Nanobody substitutions against a DUF1433 protein

The target is a DUF1433 domain-containing protein from Priestia, possibly a single domain of it: MSDQELAEQHGKKMKPAIKKLLKEQDINHFITSIHFEDDIYINPMGHIIVDGYVNNDPKYSFSADLLMTSKEVGSLSTSPELSEKFIDKDEEARLLKEAEEEDKQNSGK

The starting binder is a nanobody, numbered sequentially rather than by an antibody scheme: DVQLQASGGGSVQAGGSLRLSCVASQNTSLFKYVGWYRQVPGSQRERVALIRGVILFYAGSVEGRFTISRDNAKNSIYLQMNNLKPEDSAVYYCRALGKGSYWGQGTQVTVSS

Co-folded model of the target and the binder:
């Protein structure tokens, strides 16, 4: 088997793990469908790349970085548009407000 | 208590690069989120890049130019900033969120045109 054929085999096998990660991040229940691009490839660092998008819209894209020797996803990058759907915005707003209050107190010293 | 020490800021010309570092007093893998925010005077801090587990998040304004990474052996989080623009000028804060919420002191990045 060529390196490319092995990468395709491994990338296809890892699709359920990628779906699981995406669903675990989907705290706001945004995802209605997950599509994987057919082209599974090896990047210059020798990592296997599986790209895709959610909700039939390529702006909600993701890219999984896999190692041939690992049963786990190495990293999963999401487009900014998709990332925004995974953030707990109420929690972030509260924490930023707390930081602002701390800055006001410290500057008044 | 958790302490975060940020460094690597400075002045560069547009198109230049900088690498920010943040050293944590505890293993960064213990936190729910780690990453970087930035702030210009008069505005709220804005998210730049975060790591949550294996998931990497980037603001649209920095996608493709900035890379966040983590080195657990050094309890460190990095932000590699390439092709810098004047609008990237800000105070950059590292952040760790877990059982508590922690911010580093800011490090100034100034990009001149």
């Amino acid at each position: 088997m060529s390196d490319q054929e092995l990468a395709e085999q491994h990338g296809k096998k890892m699709k359920p793990a990628i779906k699981k990660l995406l669903k675990e991040q989907d705290i706001n229940h945004f995802i209605t469908s997950i599509h994987f691009e057919d082209d599974i490839y090896i990047n210059p660092m020798g990592h296997i790349i599986v790209d895709g998008y959610v909700n039939n819209d390529p702006k909600y894209s993701f890219s999984a970085d896999l190692l041939m020797t690992s049963k786990e996803v190495g990293s999963l990058s999401t487009s900014p548009e998709l990332s925004e759907k995974f953030i707990d915005k109420d929690e972030e707003a509260r924490l930023l407000k707390e930081a602002e209050e701390e800055d006001k107190q410290n500057s008044g010293k | 208590d958790v302490q975060l020490q940020a460094s690597g800021g400075g002045s560069v010309q547009a198109g230049g690069s900088l690498r920010l570092s943040c050293v944590a007093s505890q293993n960064t893998s213990l936190f729910k989120y780690v990453g970087w925010y930035r702030q210009v005077p008069g505005s709220q801090r804005e998210r730049v890049a975060l790591i949550r587990g294996v998931i990497l998040f980037y603001a649209g304004s920095v996608e493709g130019r900035f890379t966040i990474s983590r080195d657990n052996a050094k309890n460190s989080i990095y932000l590699q900033m390439n092709n810098l623009k004047p609008e990237d000028s800000a105070v950059y804060y590292c952040r760790a969120l877990g059982k508590g919420s922690y911010w580093g002191q800011g490090t100034q990045v100034t990009v001149s045109s």

All structures here are predictions, and all binding outcomes are computed from them, not measured.

Round 1 makes the substitution I55F in the binder's CDR2, where the isoleucine rests against target Q25 and L76. The design is predicted to bind more tightly and becomes the template. Phenylalanine keeps both contacts and also reaches target L21, L22 and T78. Its broad ring probably fills a largely hydrophobic patch between helix and strand that isoleucine only partly covers.

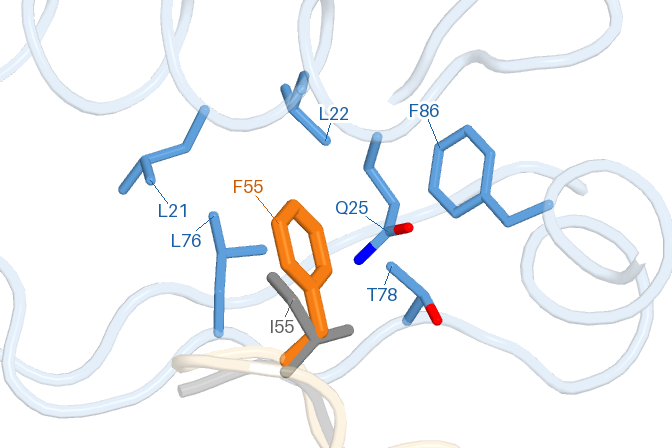
I55F is shown with target L21, L22, Q25 and L76, with the old side chain gray, the new one orange and target residues blue. Here and below, any dashes link polar atoms that lie close in one sampled model; a bond that most other predictions lack is treated as absent in the text.

Round 2 pairs F55L with Y58S in CDR2. F55 covers the patch just described, while Y58 only grazes target P80 and S83. Predicted binding is much weaker, so the template stays. Leucine touches target Q25, L76 and F86 but misses L21, L22 and T78, and serine remains peripheral. The lost ring is the likelier cause, though the two substitutions are not separated.

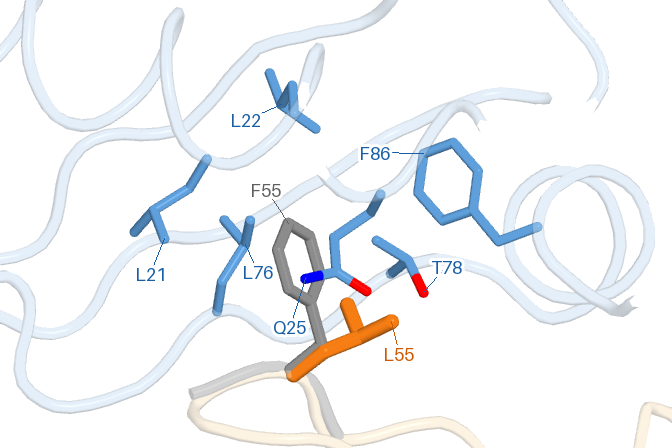
F55L is shown with target L21, L22, Q25, L76, T78 and F86.

Round 3 tries F57Y alone, replacing a CDR2 ring that lies against target Q25, S83 and F86. This design is predicted to bind far more weakly and is dropped. Tyrosine hydrogen-bonds to target E84 but leaves Q25 and F86, and binder L56 loses its backbone hydrogen bond to target T78. Accommodating the added hydroxyl seems to pull the loop out of position.

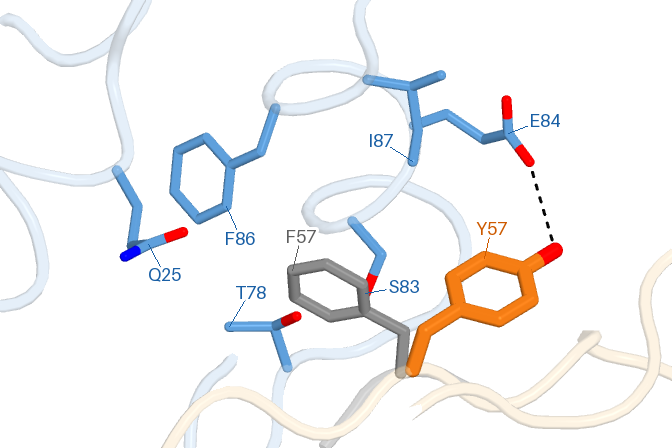
F57Y is shown with target Q25, S83, E84 and F86.

Round 4 combines L56F, F57Y and, in CDR3, L97F. L56 touches target S75 and forms backbone hydrogen bonds with the strand at L76 and T78; F57 meets target Q25, S83 and F86, and L97 meets target L95. Much weaker binding is predicted, and the template stands. F56 and F97 keep their side-chain partners, but both backbone bonds disappear and Y57 retains only S83. F57Y, already costly alone, could account for the result.

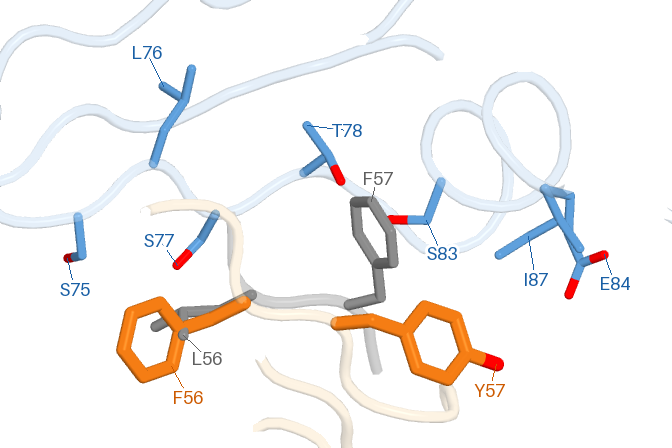
L56F and F57Y are shown with target S75, L76, T78 and S83.

Round 5 brings R52Q in CDR2 and R95M in CDR3, whose arginines lie against target Q25 and L95 respectively. The pair is predicted to bind more tightly and is carried forward. Q52 hydrogen-bonds to Q25, M95 stays against L95, and binder S101 gains a hydrogen bond to target E98. An amide plausibly suits a glutamine partner, and methionine a leucine, but neither substitution can be credited alone.

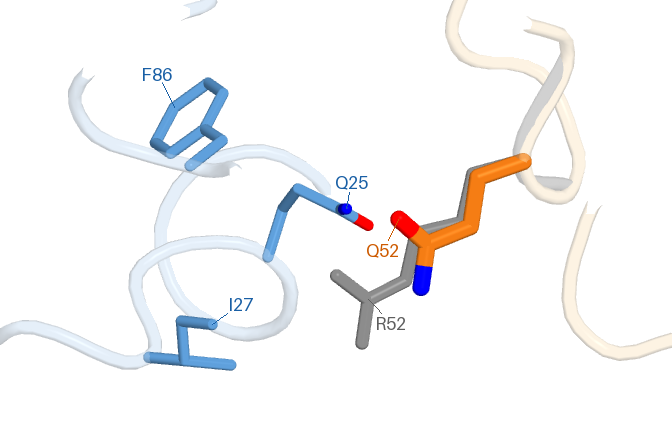
R52Q is shown with target Q25, I27 and F86.

Round 6 makes Q52N, A59Y and S101N. Q52 and S101 hold their hydrogen bonds to target Q25 and E98, and A59 is only near target P80. The design is predicted to bind more weakly and is set aside. The shorter N52 loses its bond, although Y59 reaches target S83 and I87, and N101 keeps the E98 bond while adding target L95. The contacts do not clearly explain the decline.

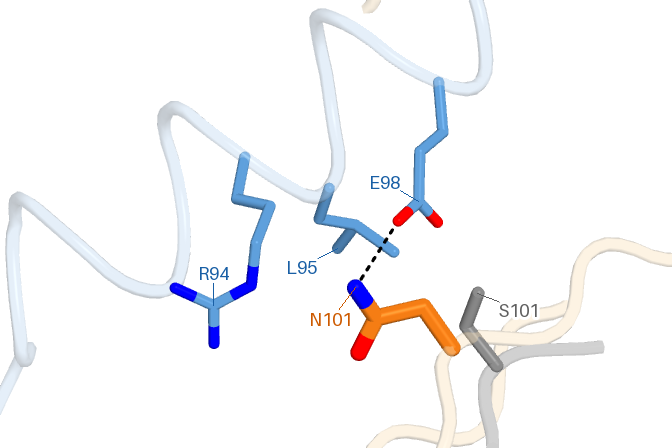
S101N is shown with target R94, L95 and E98.

Round 7 changes neighbouring CDR2 residues with F55I, L56T and F57S. In this template F55 fills its patch, including target F86, L56 pairs with the target strand, and F57 touches target Q25, S83 and F86. The prediction is for far weaker binding, so none is kept. I55 retains only Q25 and L76, T56 loses S75 and the T78 bond, and S57 hardly reaches the target. Undoing the gain of round 1 probably contributes.

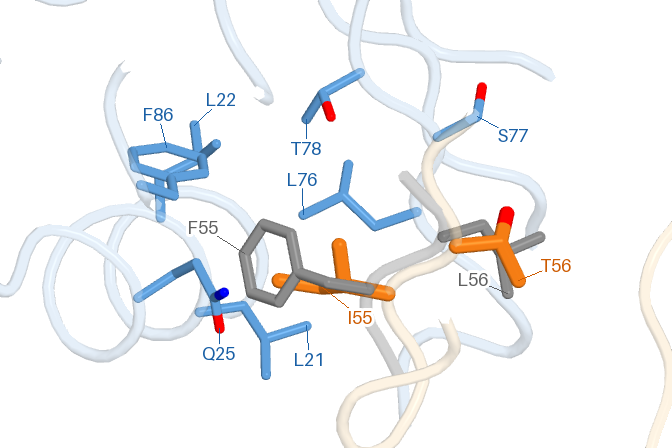
F55I and L56T are shown with target L21, L22, Q25, L76 and T78.

Round 8 tests Q52A, V54F and F57M in CDR2. Q52 bonds to target Q25, V54 touches target L21 and makes a backbone bond with L76, and F57 lies against target Q25, S83 and F86. Predicted binding is about the same, leaving the template in place. A52 loses its bond, F54 preserves valine's contacts, and M57 keeps phenylalanine's while adding target I87. Binder K32 and Y33 also engage target D88. Either the Q25 bond is dispensable or these gains offset its loss.

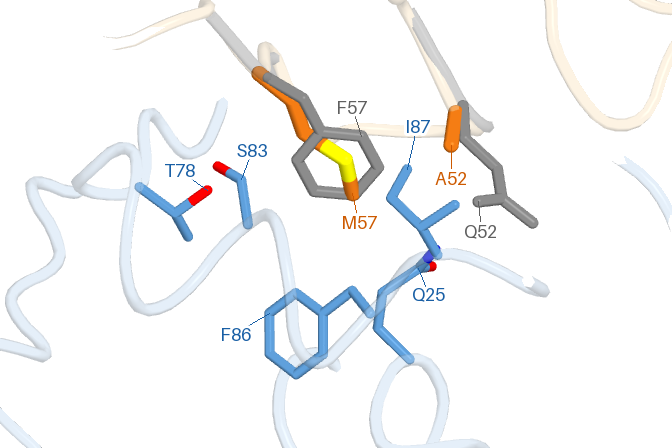
F57M and Q52A are shown with target Q25, S83, F86 and I87.

Round 9 joins Y33F in CDR1 to F55L and L56M. Y33 only brushes target E91, whereas F55 occupies the hydrophobic patch and L56 lies along the strand. The design is predicted to bind much more weakly and is discarded. F33 gains target D88, E91, E92 and L95, but L55 holds only Q25 and F86, and M56 has no consistent contact. New CDR1 contacts apparently cannot make up for a loosened CDR2.

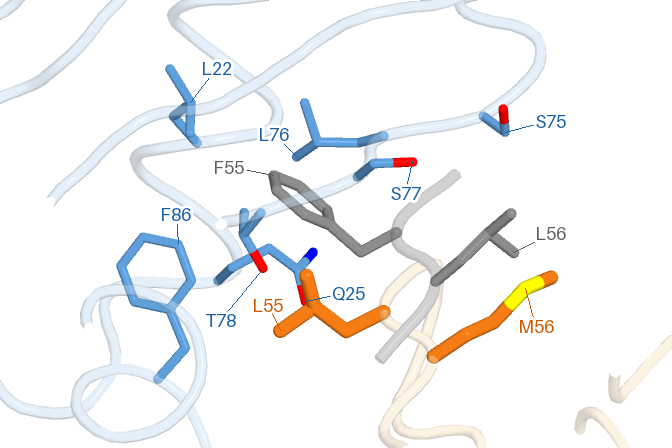
F55L and L56M are shown with target Q25, S75, L76, T78 and F86.

Round 10 isolates F57S, removing the ring beside target Q25, S83 and F86. Binding is predicted to be essentially unchanged, and the template remains. Serine sits only loosely near target T78 and S83, so the ring appears to add little. This suggests that tyrosine's cost in round 3 comes from disturbing the loop, and that round 7 owes its decline mainly to positions 55 and 56.

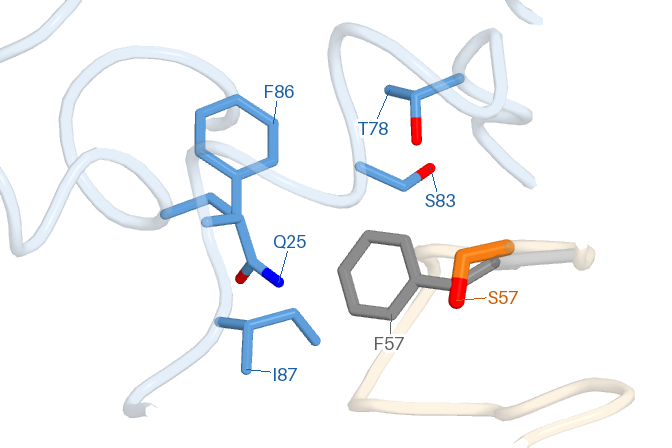
F57S is shown with target Q25, T78, S83 and F86.

Round 11 makes K32Y in CDR1, along with L56F and L97Y. K32 forms a salt bridge with target E91, L97 also touches E91, and L56 meets target S75, L76 and T78. Weaker binding is predicted, and the design is not adopted. Y32 makes no lasting contact and F56 loses the T78 bond, while Y97 hydrogen-bonds to E91 and touches target L95. Either the lost charge pair or the reduced strand pairing could be responsible.

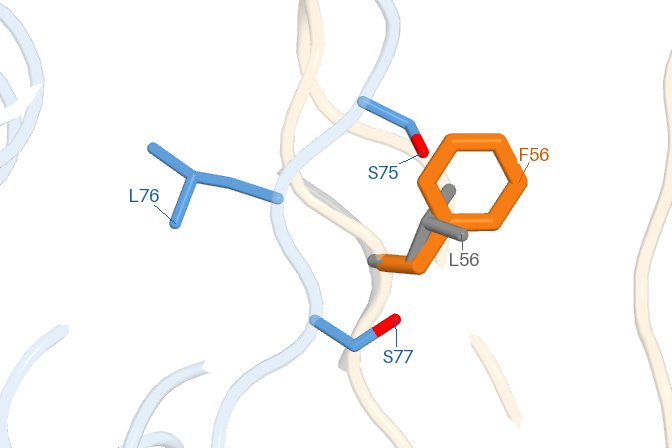
L56F is shown with target S75, L76 and S77.

Round 12 applies F55L and F57W to the rings that contact the hydrophobic patch and target Q25, S83 and F86. This pair is predicted to bind far more weakly, so the template holds. L55 keeps only target T78 and F86, W57 lies against S83 and I87, and binder L56 loses its T78 bond. A larger ring at 57 does not seem to replace the one at 55, and may itself displace the loop.

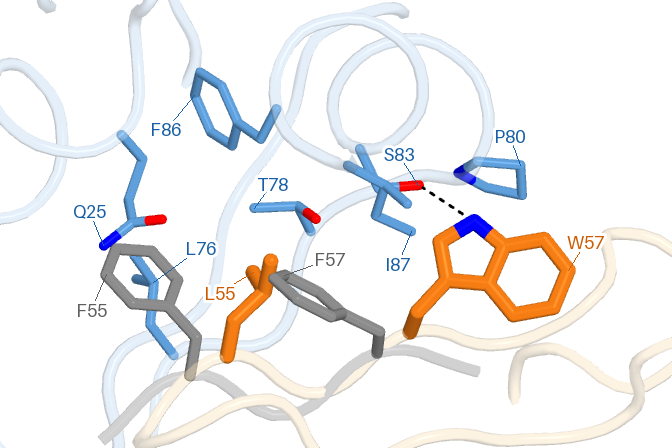
F55L and F57W are shown with target Q25, T78, S83, F86 and I87.

Round 13 tries L56K alone, at the residue that touches target S75 and bonds to L76 and T78. There is little change in predicted binding, and leucine is retained. Lysine keeps both backbone bonds and lies along target S75 and S77. Since a charged residue serves about as well, backbone placement probably matters more here than hydrophobicity.

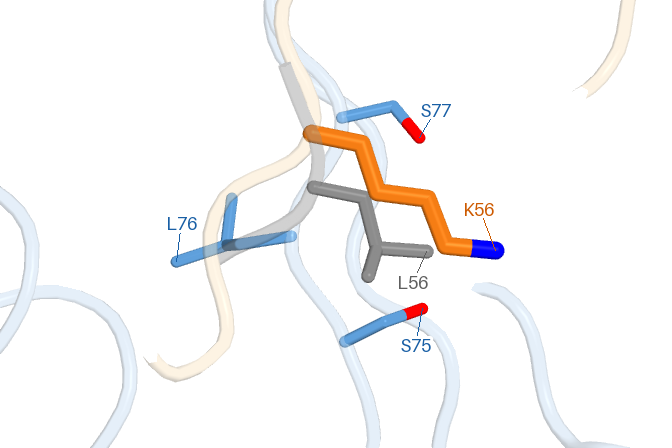
L56K is shown with target S75, L76 and S77.

Round 14 couples Y33D with L97I. Y33 is at the fringe of target E91, and L97 rests against it. The design is predicted to bind about as tightly as the template, which is kept. I97 preserves the contact, while D33 puts a negative charge near E91. Any repulsion appears small or is offset elsewhere.

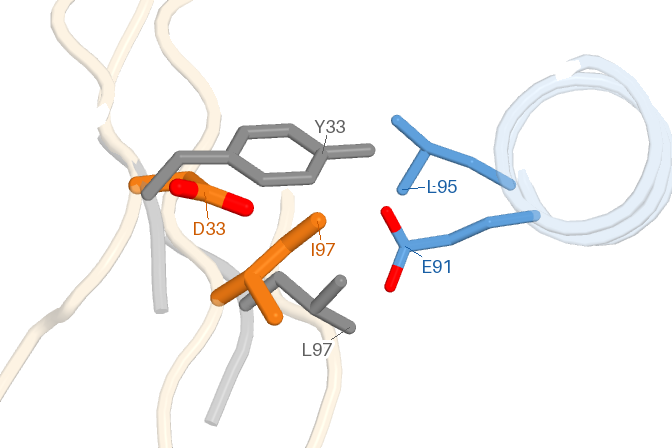
Y33D and L97I are shown with target E91 and L95.

Round 15 combines Q52D, at the hydrogen bond to target Q25, with F57S, at the contact with target Q25, S83 and F86. Predicted binding again holds level, as does the template. Aspartate still bonds to Q25, presumably as an acceptor, and serine makes scant contact. Glutamine is evidently not the only workable residue at 52.

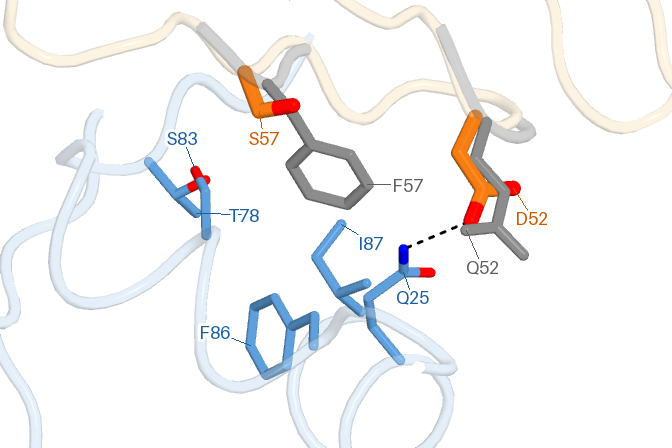
F57S and Q52D are shown with target Q25, S83 and F86.

Round 16 makes Y33D, F57M and L97K. Y33 skims target E91, F57 meets target Q25, S83 and F86, and L97 touches E91. The combination is predicted to bind more tightly and becomes the template. D33 has no stable contact, M57 keeps S83 and F86, and K97 touches target L95 and forms a salt bridge with E91, which binder K32 gives up. Lysine suits this acidic helix and is a plausible contributor, since the other two substitutions appeared in neutral designs, but it is not tested alone.

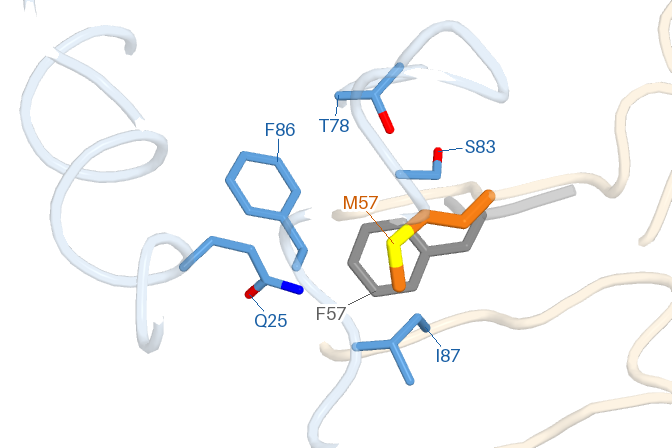
F57M is shown with target Q25, S83 and F86.

Round 17 introduces F55L, L56W and M57H, where F55 fills the patch, L56 pairs with the strand, and M57 touches target S83 and F86. Far weaker binding is predicted, and the template is unchanged. L55 loses target L21, L22, L76 and T78, and the backbone bonds from binder positions 54 and 56 vanish. H57 hydrogen-bonds to target S83, but the loop appears to have peeled off the strand.

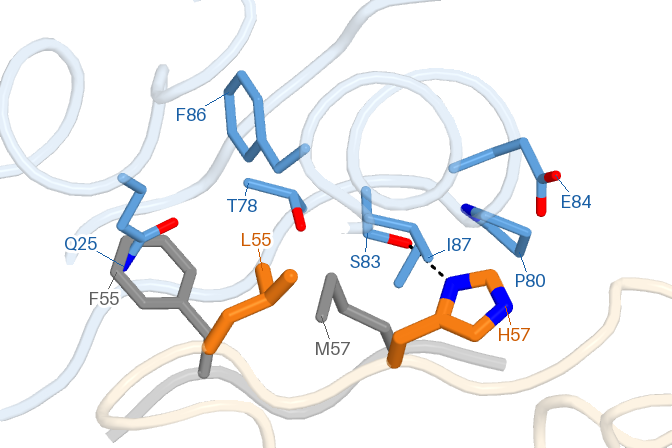
F55L and M57H are shown with target Q25, T78, S83 and F86.

Round 18 makes Q52K, F55Y and S101G. Q52 and S101 bond to target Q25 and E98, and F55 reaches into the patch as far as target L21 and L22. The design is predicted to bind much more weakly and is not kept. Both hydrogen bonds go, and Y55 loses L21 and L22. A hydroxyl may be unwelcome beside these leucines, though the other substitutions could share the blame.

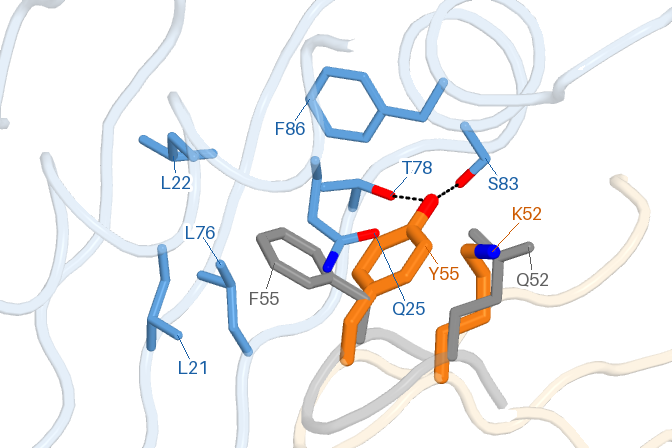
F55Y and Q52K are shown with target L21, L22, Q25 and F86.

The best design is that of round 16, carrying Y33D, R52Q, I55F, F57M, R95M and L97K. It has a confidently modelled interface and is predicted to bind far more tightly than the starting nanobody: DVQLQASGGGSVQAGGSLRLSCVASQNTSLFKDVGWYRQVPGSQRERVALIQGVFLMYAGSVEGRFTISRDNAKNSIYLQMNNLKPEDSAVYYCMAKGKGSYWGQGTQVTVSS

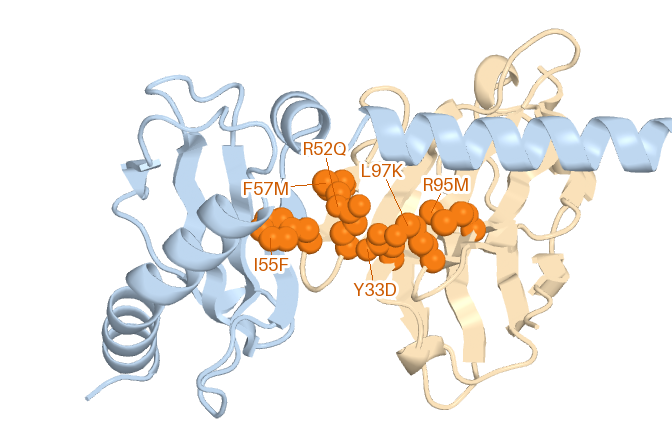
The final complex is shown with the target pale blue, the binder pale orange and side chains that differ from the start as orange spheres.

Against this target, the predictions favor phenylalanine at binder position 55, covering target L21, L22, Q25, L76, T78 and F86. Every design replacing it with leucine, isoleucine or tyrosine is predicted to bind much more weakly, albeit alongside other changes. They also favor intact backbone pairing of binder positions 54 and 56 with target L76 and T78. Leucine or lysine at 56 preserves it, whereas designs with aromatic residues, threonine or methionine there lose some or all of it. Position 57 accepts phenylalanine, methionine or serine; tyrosine is best avoided, and tryptophan and histidine are suspect.

Elsewhere, the favored design offers a hydrogen-bonding side chain at 52 for target Q25, methionine at 95 for target L95, and lysine at 97 for target E91. Its framework stays as it began, with R45 and R47 pairing with target D103, E84 and E92, and Y37 and W103 lying against the helix around target L96. Extra contacts elsewhere are not predicted to compensate for losing the ring at 55 or the strand pairing beside it.